# Sequence changes in a minibinder modelled against a nucleotidyltransferase

The target was a nucleotidyltransferase from Alphaproteobacteria, possibly a single domain of the protein. The site examined was a helical surface on which many acidic side chains lie among a few basic and hydrophobic ones.

Target sequence: MMHPFYDNKINLEGIKYLFELLSAYQMGTVSLPVLADKLDTARSGLIFPEKEWLDTYCKFWGAIEECNALALDAGQTSVLPEHQQFLDDTVIKLQRFFSNTFPVQNQSKV

Starting binder, 90 residues: SGIIRYMVARLRMSVRENGPPELRPLFNPAVDRLVDRLAELVERDGTVTAEAFREAVLEVLREVDPELAEEVARFPLLDALAREFEEYTR

In silico complex, binder last:
Amino acid sequence: MMHPFYDNKINLEGIKYLFELLSAYQMGTVSLPVLADKLDTARSGLIFPEKEWLDTYCKFWGAIEECNALALDAGQTSVLPEHQQFLDDTVIKLQRFFSNTFPVQNQSKV
Amino acid sequence: SGIIRYMVARLRMSVRENGPPELRPLFNPAVDRLVDRLAELVERDGTVTAEAFREAVLEVLREVDPELAEEVARFPLLDALAREFEEYTR
């Protein structure tokens, strides 16, 4: 039985926005601090998220925010070079997580 | 747990945004201790009350730096996170 979180139109639109935000980061039109902030803000707009999903999402956000916090501590808004590969992989994994848990009607393929 | 790490990261952001600049790096050594302490609390109690969350956070922060703990104690976010955590563990 599908949890209502996955069938809620507000949540579907929220996940679409988050996927596009990650793509914008990959294209360089969104900075790391902006990515981390908007991932957090958008998370709070999700309606009654399933606990297991929310926990997984928060692991990804936490990894991204850790990269952001360490960069800001070093006086820069770009990721530290030693974290670049990890951050890039995390962004890809988070996009995959969204696609796997919300196969949106306009983007999912069998 | 991702939720515990989220709570700790939000506190860190609040110190960065609202606290004196000299307190910002003092939060870094507390991160893993907070995560461990909150995980222990969940394992021990199951449902963690908002007051237990608040006390555990402040206890860890006092061990790192009493001024940091006093500053975080004033944050409205701490009470909001404590209520969210209680609901999550209920």

All structures and effects on binding were inferred from computational predictions, and none was measured. Each candidate was made from, and compared with, the best design so far, called the parent. Changes always refer to binder residues. The first parent was the starting binder, which could not be placed on the target with confidence.

## 1. R10S

R10S was expected to weaken the complex. It replaced a long, positively charged side chain in helix 1 with a small polar one. Neither version had a reliable binding geometry, so contacts could not explain the decline. R10 was kept.

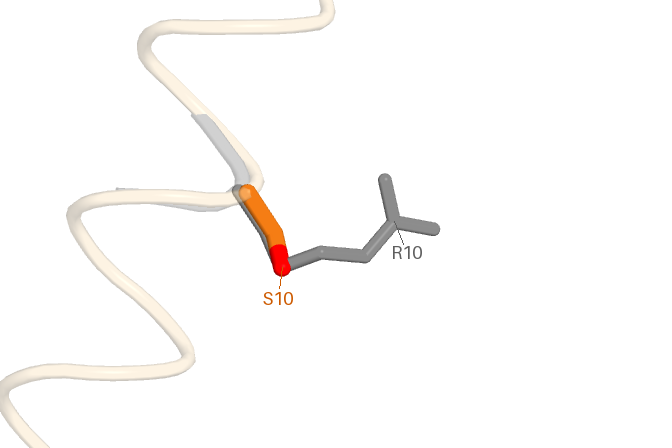
R10S, with the old binder laid onto the new pose and no target residue near enough to draw; close-ups show old side chains in gray, new ones in orange and target residues in blue. Dashes in these pictures mark polar contacts in a single prediction; the discussion ignores those that don't recur across predictions.

## 2. G2M+I3M

Carrying G2M+I3M, the binder was predicted to be impaired relative to the parent. Long, flexible methionines replaced a glycine and a branched isoleucine at the start of helix 1. Placement remained uncertain, and the effects of the changes could not be separated. Both were dropped.

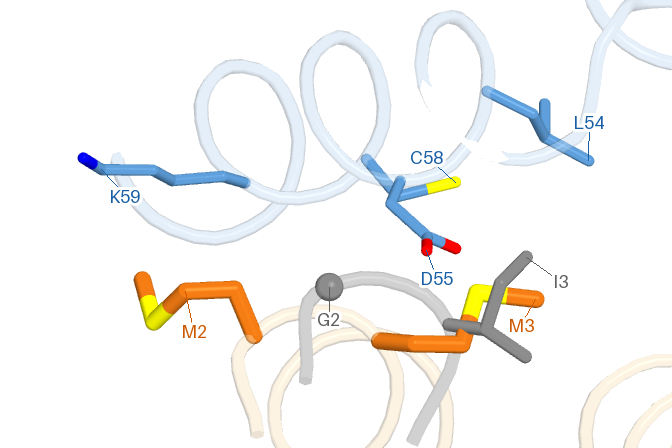
G2M+I3M beside target L54, D55, C58 and K59.

## 3. Y6W+Y88R

Y6W+Y88R made the binder bind worse in the prediction. One change enlarged an aromatic ring in helix 1, and the other exchanged a ring in helix 5 for a positive charge. No dependable interface emerged to explain the result, and both tyrosines stayed.

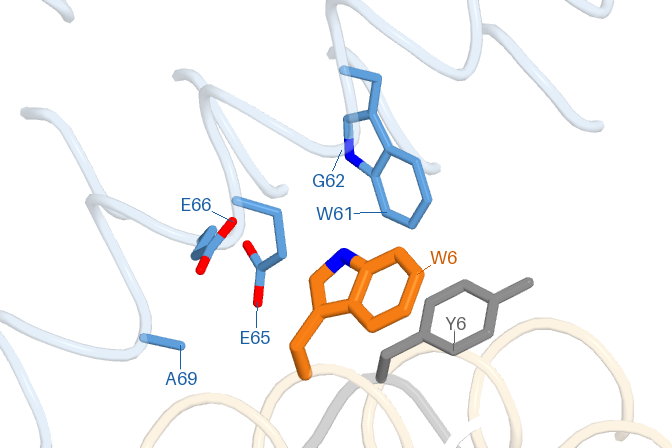
Y6W, with the old binder laid onto the new pose, near target W61, E65, E66 and A69.

## 4. I3Y

The I3Y form was predicted to grip the target less tightly. A bulky ring at this helix 1 position left the binder's placement unresolved, so no particular contact could be blamed. The starting binder remained the parent.

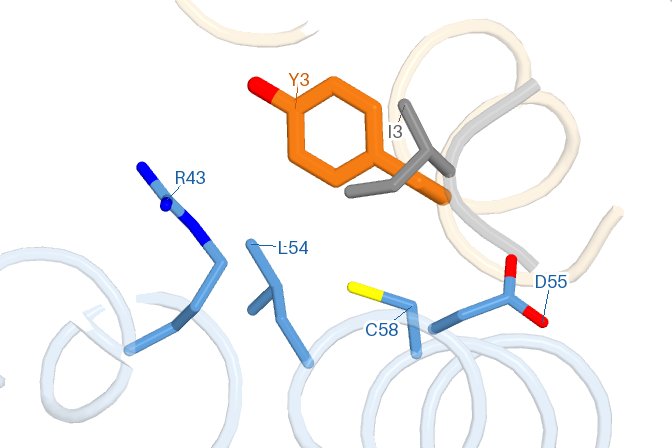
I3Y beside target R43, L54, D55 and C58.

## 5. R10K

R10K was expected to strengthen the complex. The binder now settled into a defined position, with K10 of helix 1 lying against target D40 and forming a salt bridge to it. Arginine is also positive, so charge alone could not account for the gain. Lysine's smaller tip may have fitted better here, while the serine tried earlier offered neither reach nor charge. This candidate became the parent.

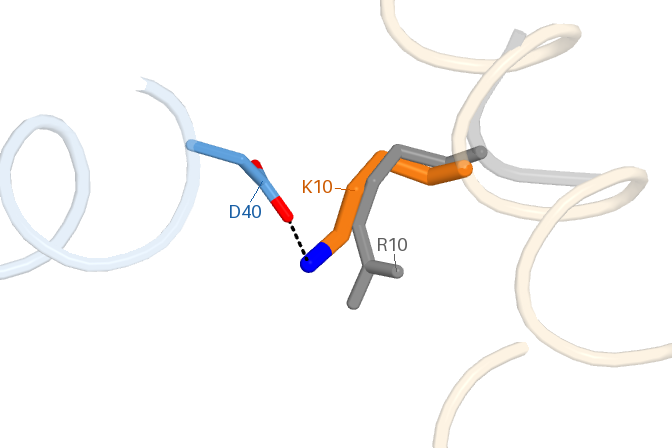
R10K beside target D40.

## 6. I3S

With I3S, predicted binding was impaired relative to the parent. Binder I3 had rested against target L54 and shared a backbone hydrogen bond with D55, whereas the serine version could not be positioned reliably. Serine could in principle keep a backbone bond, so the loss of hydrophobic contact was a plausible cause. I3 was retained.

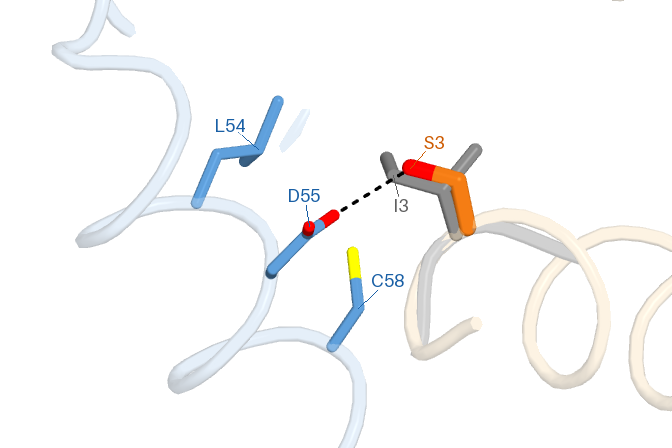
I3S beside target L54, D55 and C58.

## 7. G2E+M13N

G2E+M13N made the binder bind far worse in the model. In the parent's helix 1, G2 had a backbone hydrogen bond to target D55, and M13 lay against target W61 and E65. The candidate had no settled orientation. Glutamate may have been repelled by D55, or the shorter asparagine may have fallen short of methionine's partners. Neither change was kept.

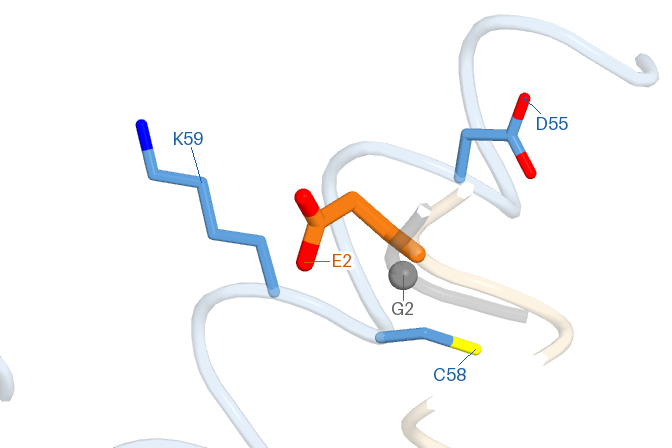
G2E beside target D55, C58 and K59.

## 8. R12M+Y88H

The R12M+Y88H form had a much weaker predicted grip. Binder R12, in helix 1, had touched target A69, while Y88 had leaned on target K51 and made a backbone hydrogen bond with it. Confidence in the placement was lost. Removing a positive charge facing an acidic surface could have contributed, as could shrinking the ring. The parent stood.

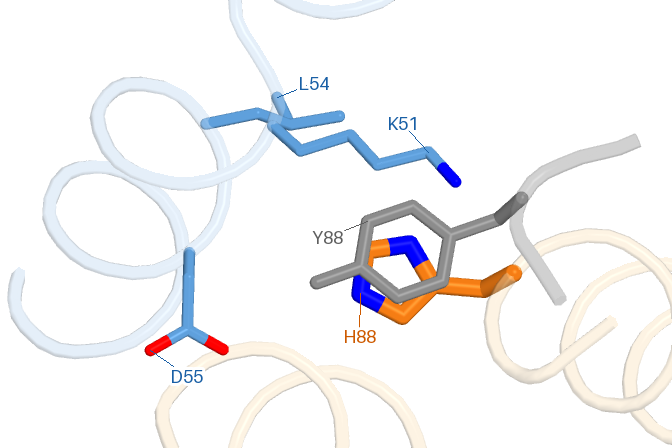
Y88H beside target K51, L54 and D55.

## 9. R12I+Y88S

R12I+Y88S was expected to weaken the complex greatly. The same binder contacts, R12 with target A69 and Y88 with target K51, again gave way to an uncertain arrangement. Isoleucine lacks arginine's charge and length, and serine has no ring to lay along a lysine chain. Because the positions again changed together, their shares remained unknown. Both changes were discarded.

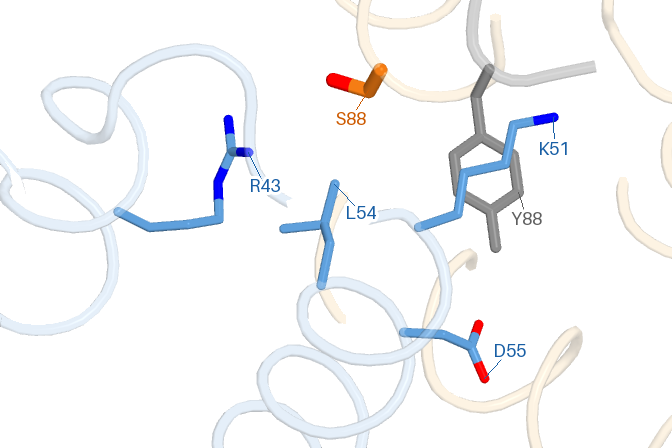
Y88S, with the variant laid onto the earlier design's pose, near target R43, K51, L54 and D55.

## 10. Y6F

Carrying Y6F, the binder was computed to be impaired in binding. Binder Y6 had nestled against target R43, C58 and W61 and hydrogen-bonded to R43. Phenylalanine lacks only the hydroxyl, yet the complex was no longer well defined. This suggested that the position needed a polar tip as well as a ring. Y6 stayed.

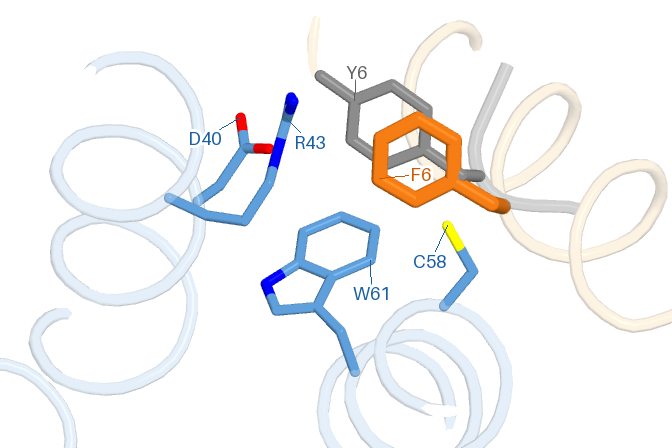
Y6F beside target D40, R43, C58 and W61.

## 11. M13R+E43D

M13R+E43D made the binder bind far better in the prediction. Where M13 had lain against target W61 and E65, R13 formed salt bridges with target D37 and E65. Binder position 43, in helix 2, made no consistent target contact before or after. Charge pairing by the long arginine was therefore the likelier explanation, although neither change was tested alone.

Elsewhere, binder Y88 gained contact with target L54, while close packing was lost between binder Y6, A9 and K10 and target R43, W61 and D40, respectively. Both changes passed into the new parent.

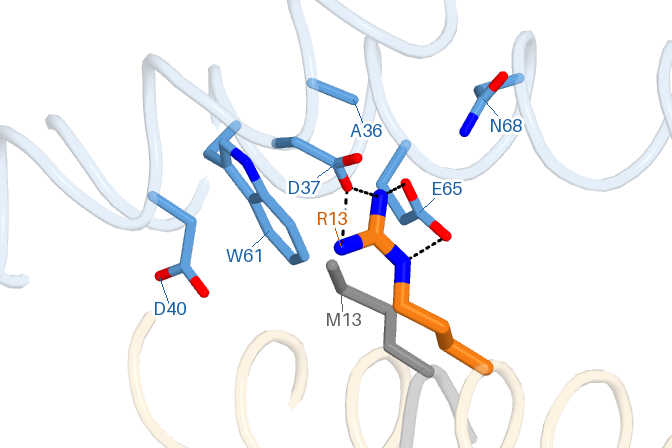
M13R beside target D37, D40, W61, E65 and N68.

## 12. S1E+Y88L

The S1E+Y88L form was predicted to hold the target much less tightly. At the binder's N-terminus, S1 had hydrogen-bonded to target D55, whereas E1 brought a negative charge close to that aspartate. L88 still touched target L54 but lost tyrosine's packing and backbone hydrogen bond with K51. Either effect could have been costly, and the parent was kept.

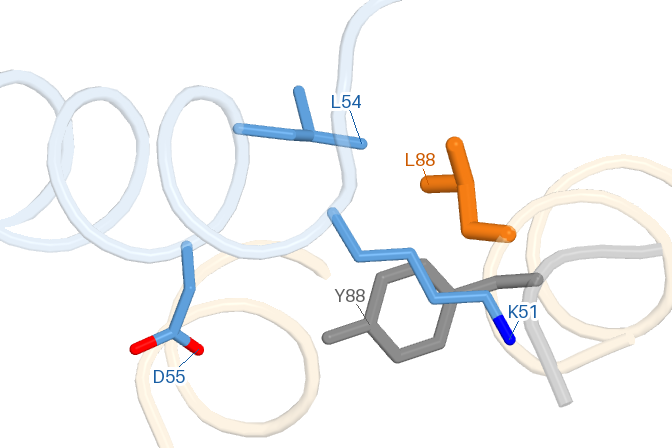
Y88L beside target K51, L54 and D55.

## 13. E17Q

E17Q was expected to leave the complex essentially unchanged. Neither glutamate nor its neutral counterpart engaged the target steadily from this helix 1 position, consistent with the small effect. Binder R13 gained packing against target E65, and binder Y88 lost its contact with target L54. The change was not adopted.

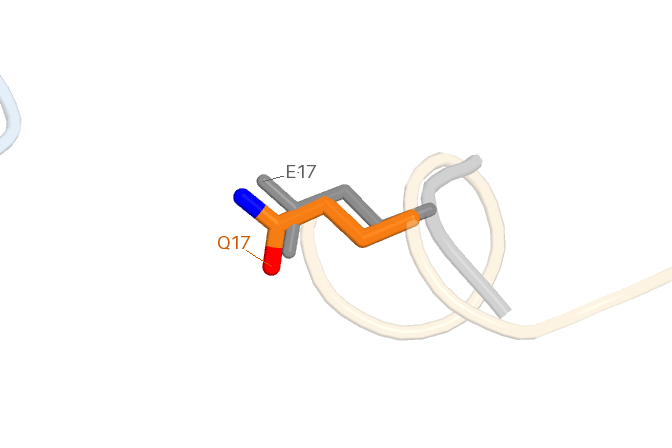
E17Q, with no target residue near enough to draw.

## 14. I3W+Y6R

With I3W+Y6R, predicted binding was severely impaired relative to the parent. Binder I3 had made a backbone hydrogen bond with target D55. Y6 had hydrogen-bonded to target D40 and R43, with its ring against D40, C58 and W61. The binder now sat differently, and neither new residue maintained a target contact. Added bulk at position 3, loss of the ring at position 6, or both may have displaced it. Neither change was retained.

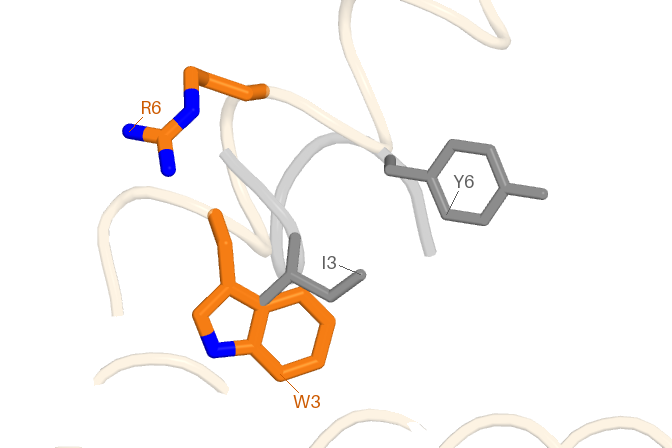
I3W+Y6R, with the old binder laid onto the new pose and no target residue near enough to draw.

## 15. I3Y

I3Y, tried now on the parent carrying R10K+M13R+E43D, made the binder bind far worse in the model. Y3 preserved the backbone hydrogen bond with target D55. However, binder R12 lost its salt bridge to target D73, and binder R90 lost its backbone hydrogen bond to target K51. The larger ring may have nudged the binder enough to disturb other parts of the interface. I3 was again kept.

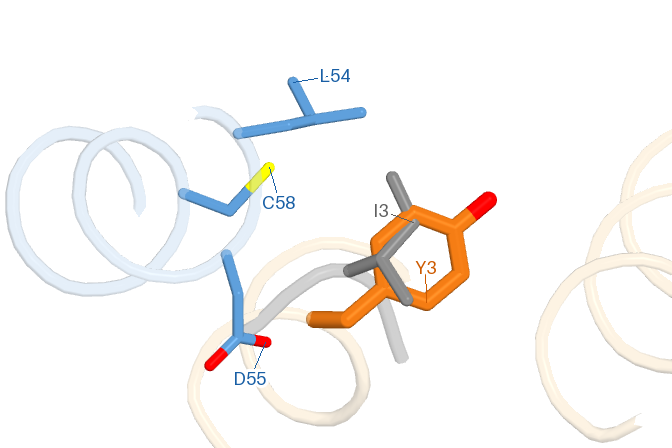
I3Y beside target L54, D55 and C58.

## 16. N28D+P29E

The N28D+P29E form was predicted to grip the target more tightly. Neither original residue, both in helix 2, had lasting contact with the target. E29 had none either, and D28 placed a negative charge near target D73, which would ordinarily be unfavorable. The contacts did not explain the gain, and neither change could be credited alone. Both were carried forward.

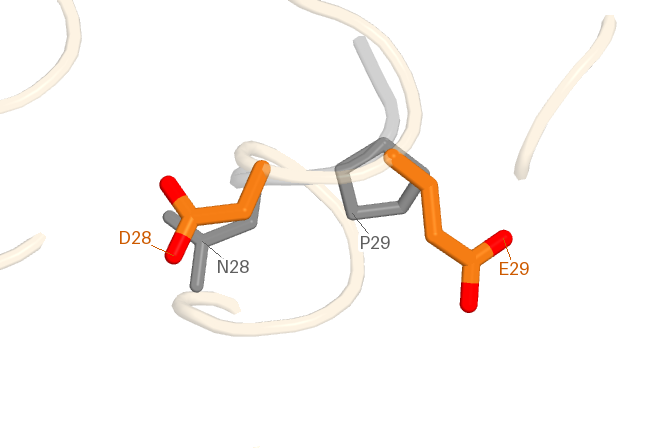
N28D+P29E, with no target residue near enough to draw.

## The resulting design and the target's preferences

Candidate 16 was the best overall, carrying R10K+M13R+N28D+P29E+E43D. It had a confidently modelled interface and far better predicted binding than the starting binder.

Final binder: SGIIRYMVAKLRRSVRENGPPELRPLFDEAVDRLVDRLAELVDRDGTVTAEAFREAVLEVLREVDPELAEEVARFPLLDALAREFEEYTR

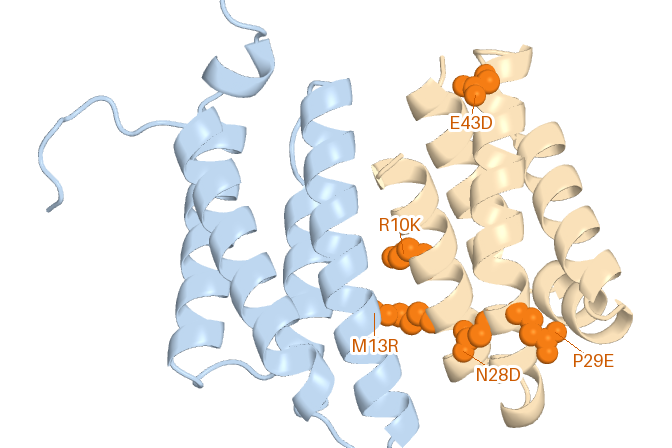
The whole final complex, with the target in pale blue, the binder in pale orange and side chains that differ from the start as orange spheres.

The predictions favored a helix 1 that presented long, positive side chains to the target's acidic residues. Binder K10 paired with target D40 and touched W61, R13 bridged D37 and E65, and R12 reached D73 while resting on A69. At position 10, lysine was preferred to arginine and serine. Binder A9 and R16 added packing against target E65 and L72, respectively.

The models also favored tyrosine at binder position 6, where it packed against target C58 and W61 and hydrogen-bonded to D40 and R43. Small, uncharged S1 and G2, followed by the medium-sized hydrophobic I3, hydrogen-bonded with target D55. Near the C-terminus, binder E84 paired with target R43, Y88 lay against target K51 and L54, and R90 made a backbone hydrogen bond with K51.

The predictions argued against serine or tyrosine at position 3 and against removing the Y6 hydroxyl. On the less certain evidence of paired changes, they also disfavored acidic side chains near target D55, uncharged replacements for R12 and substitutions of Y88.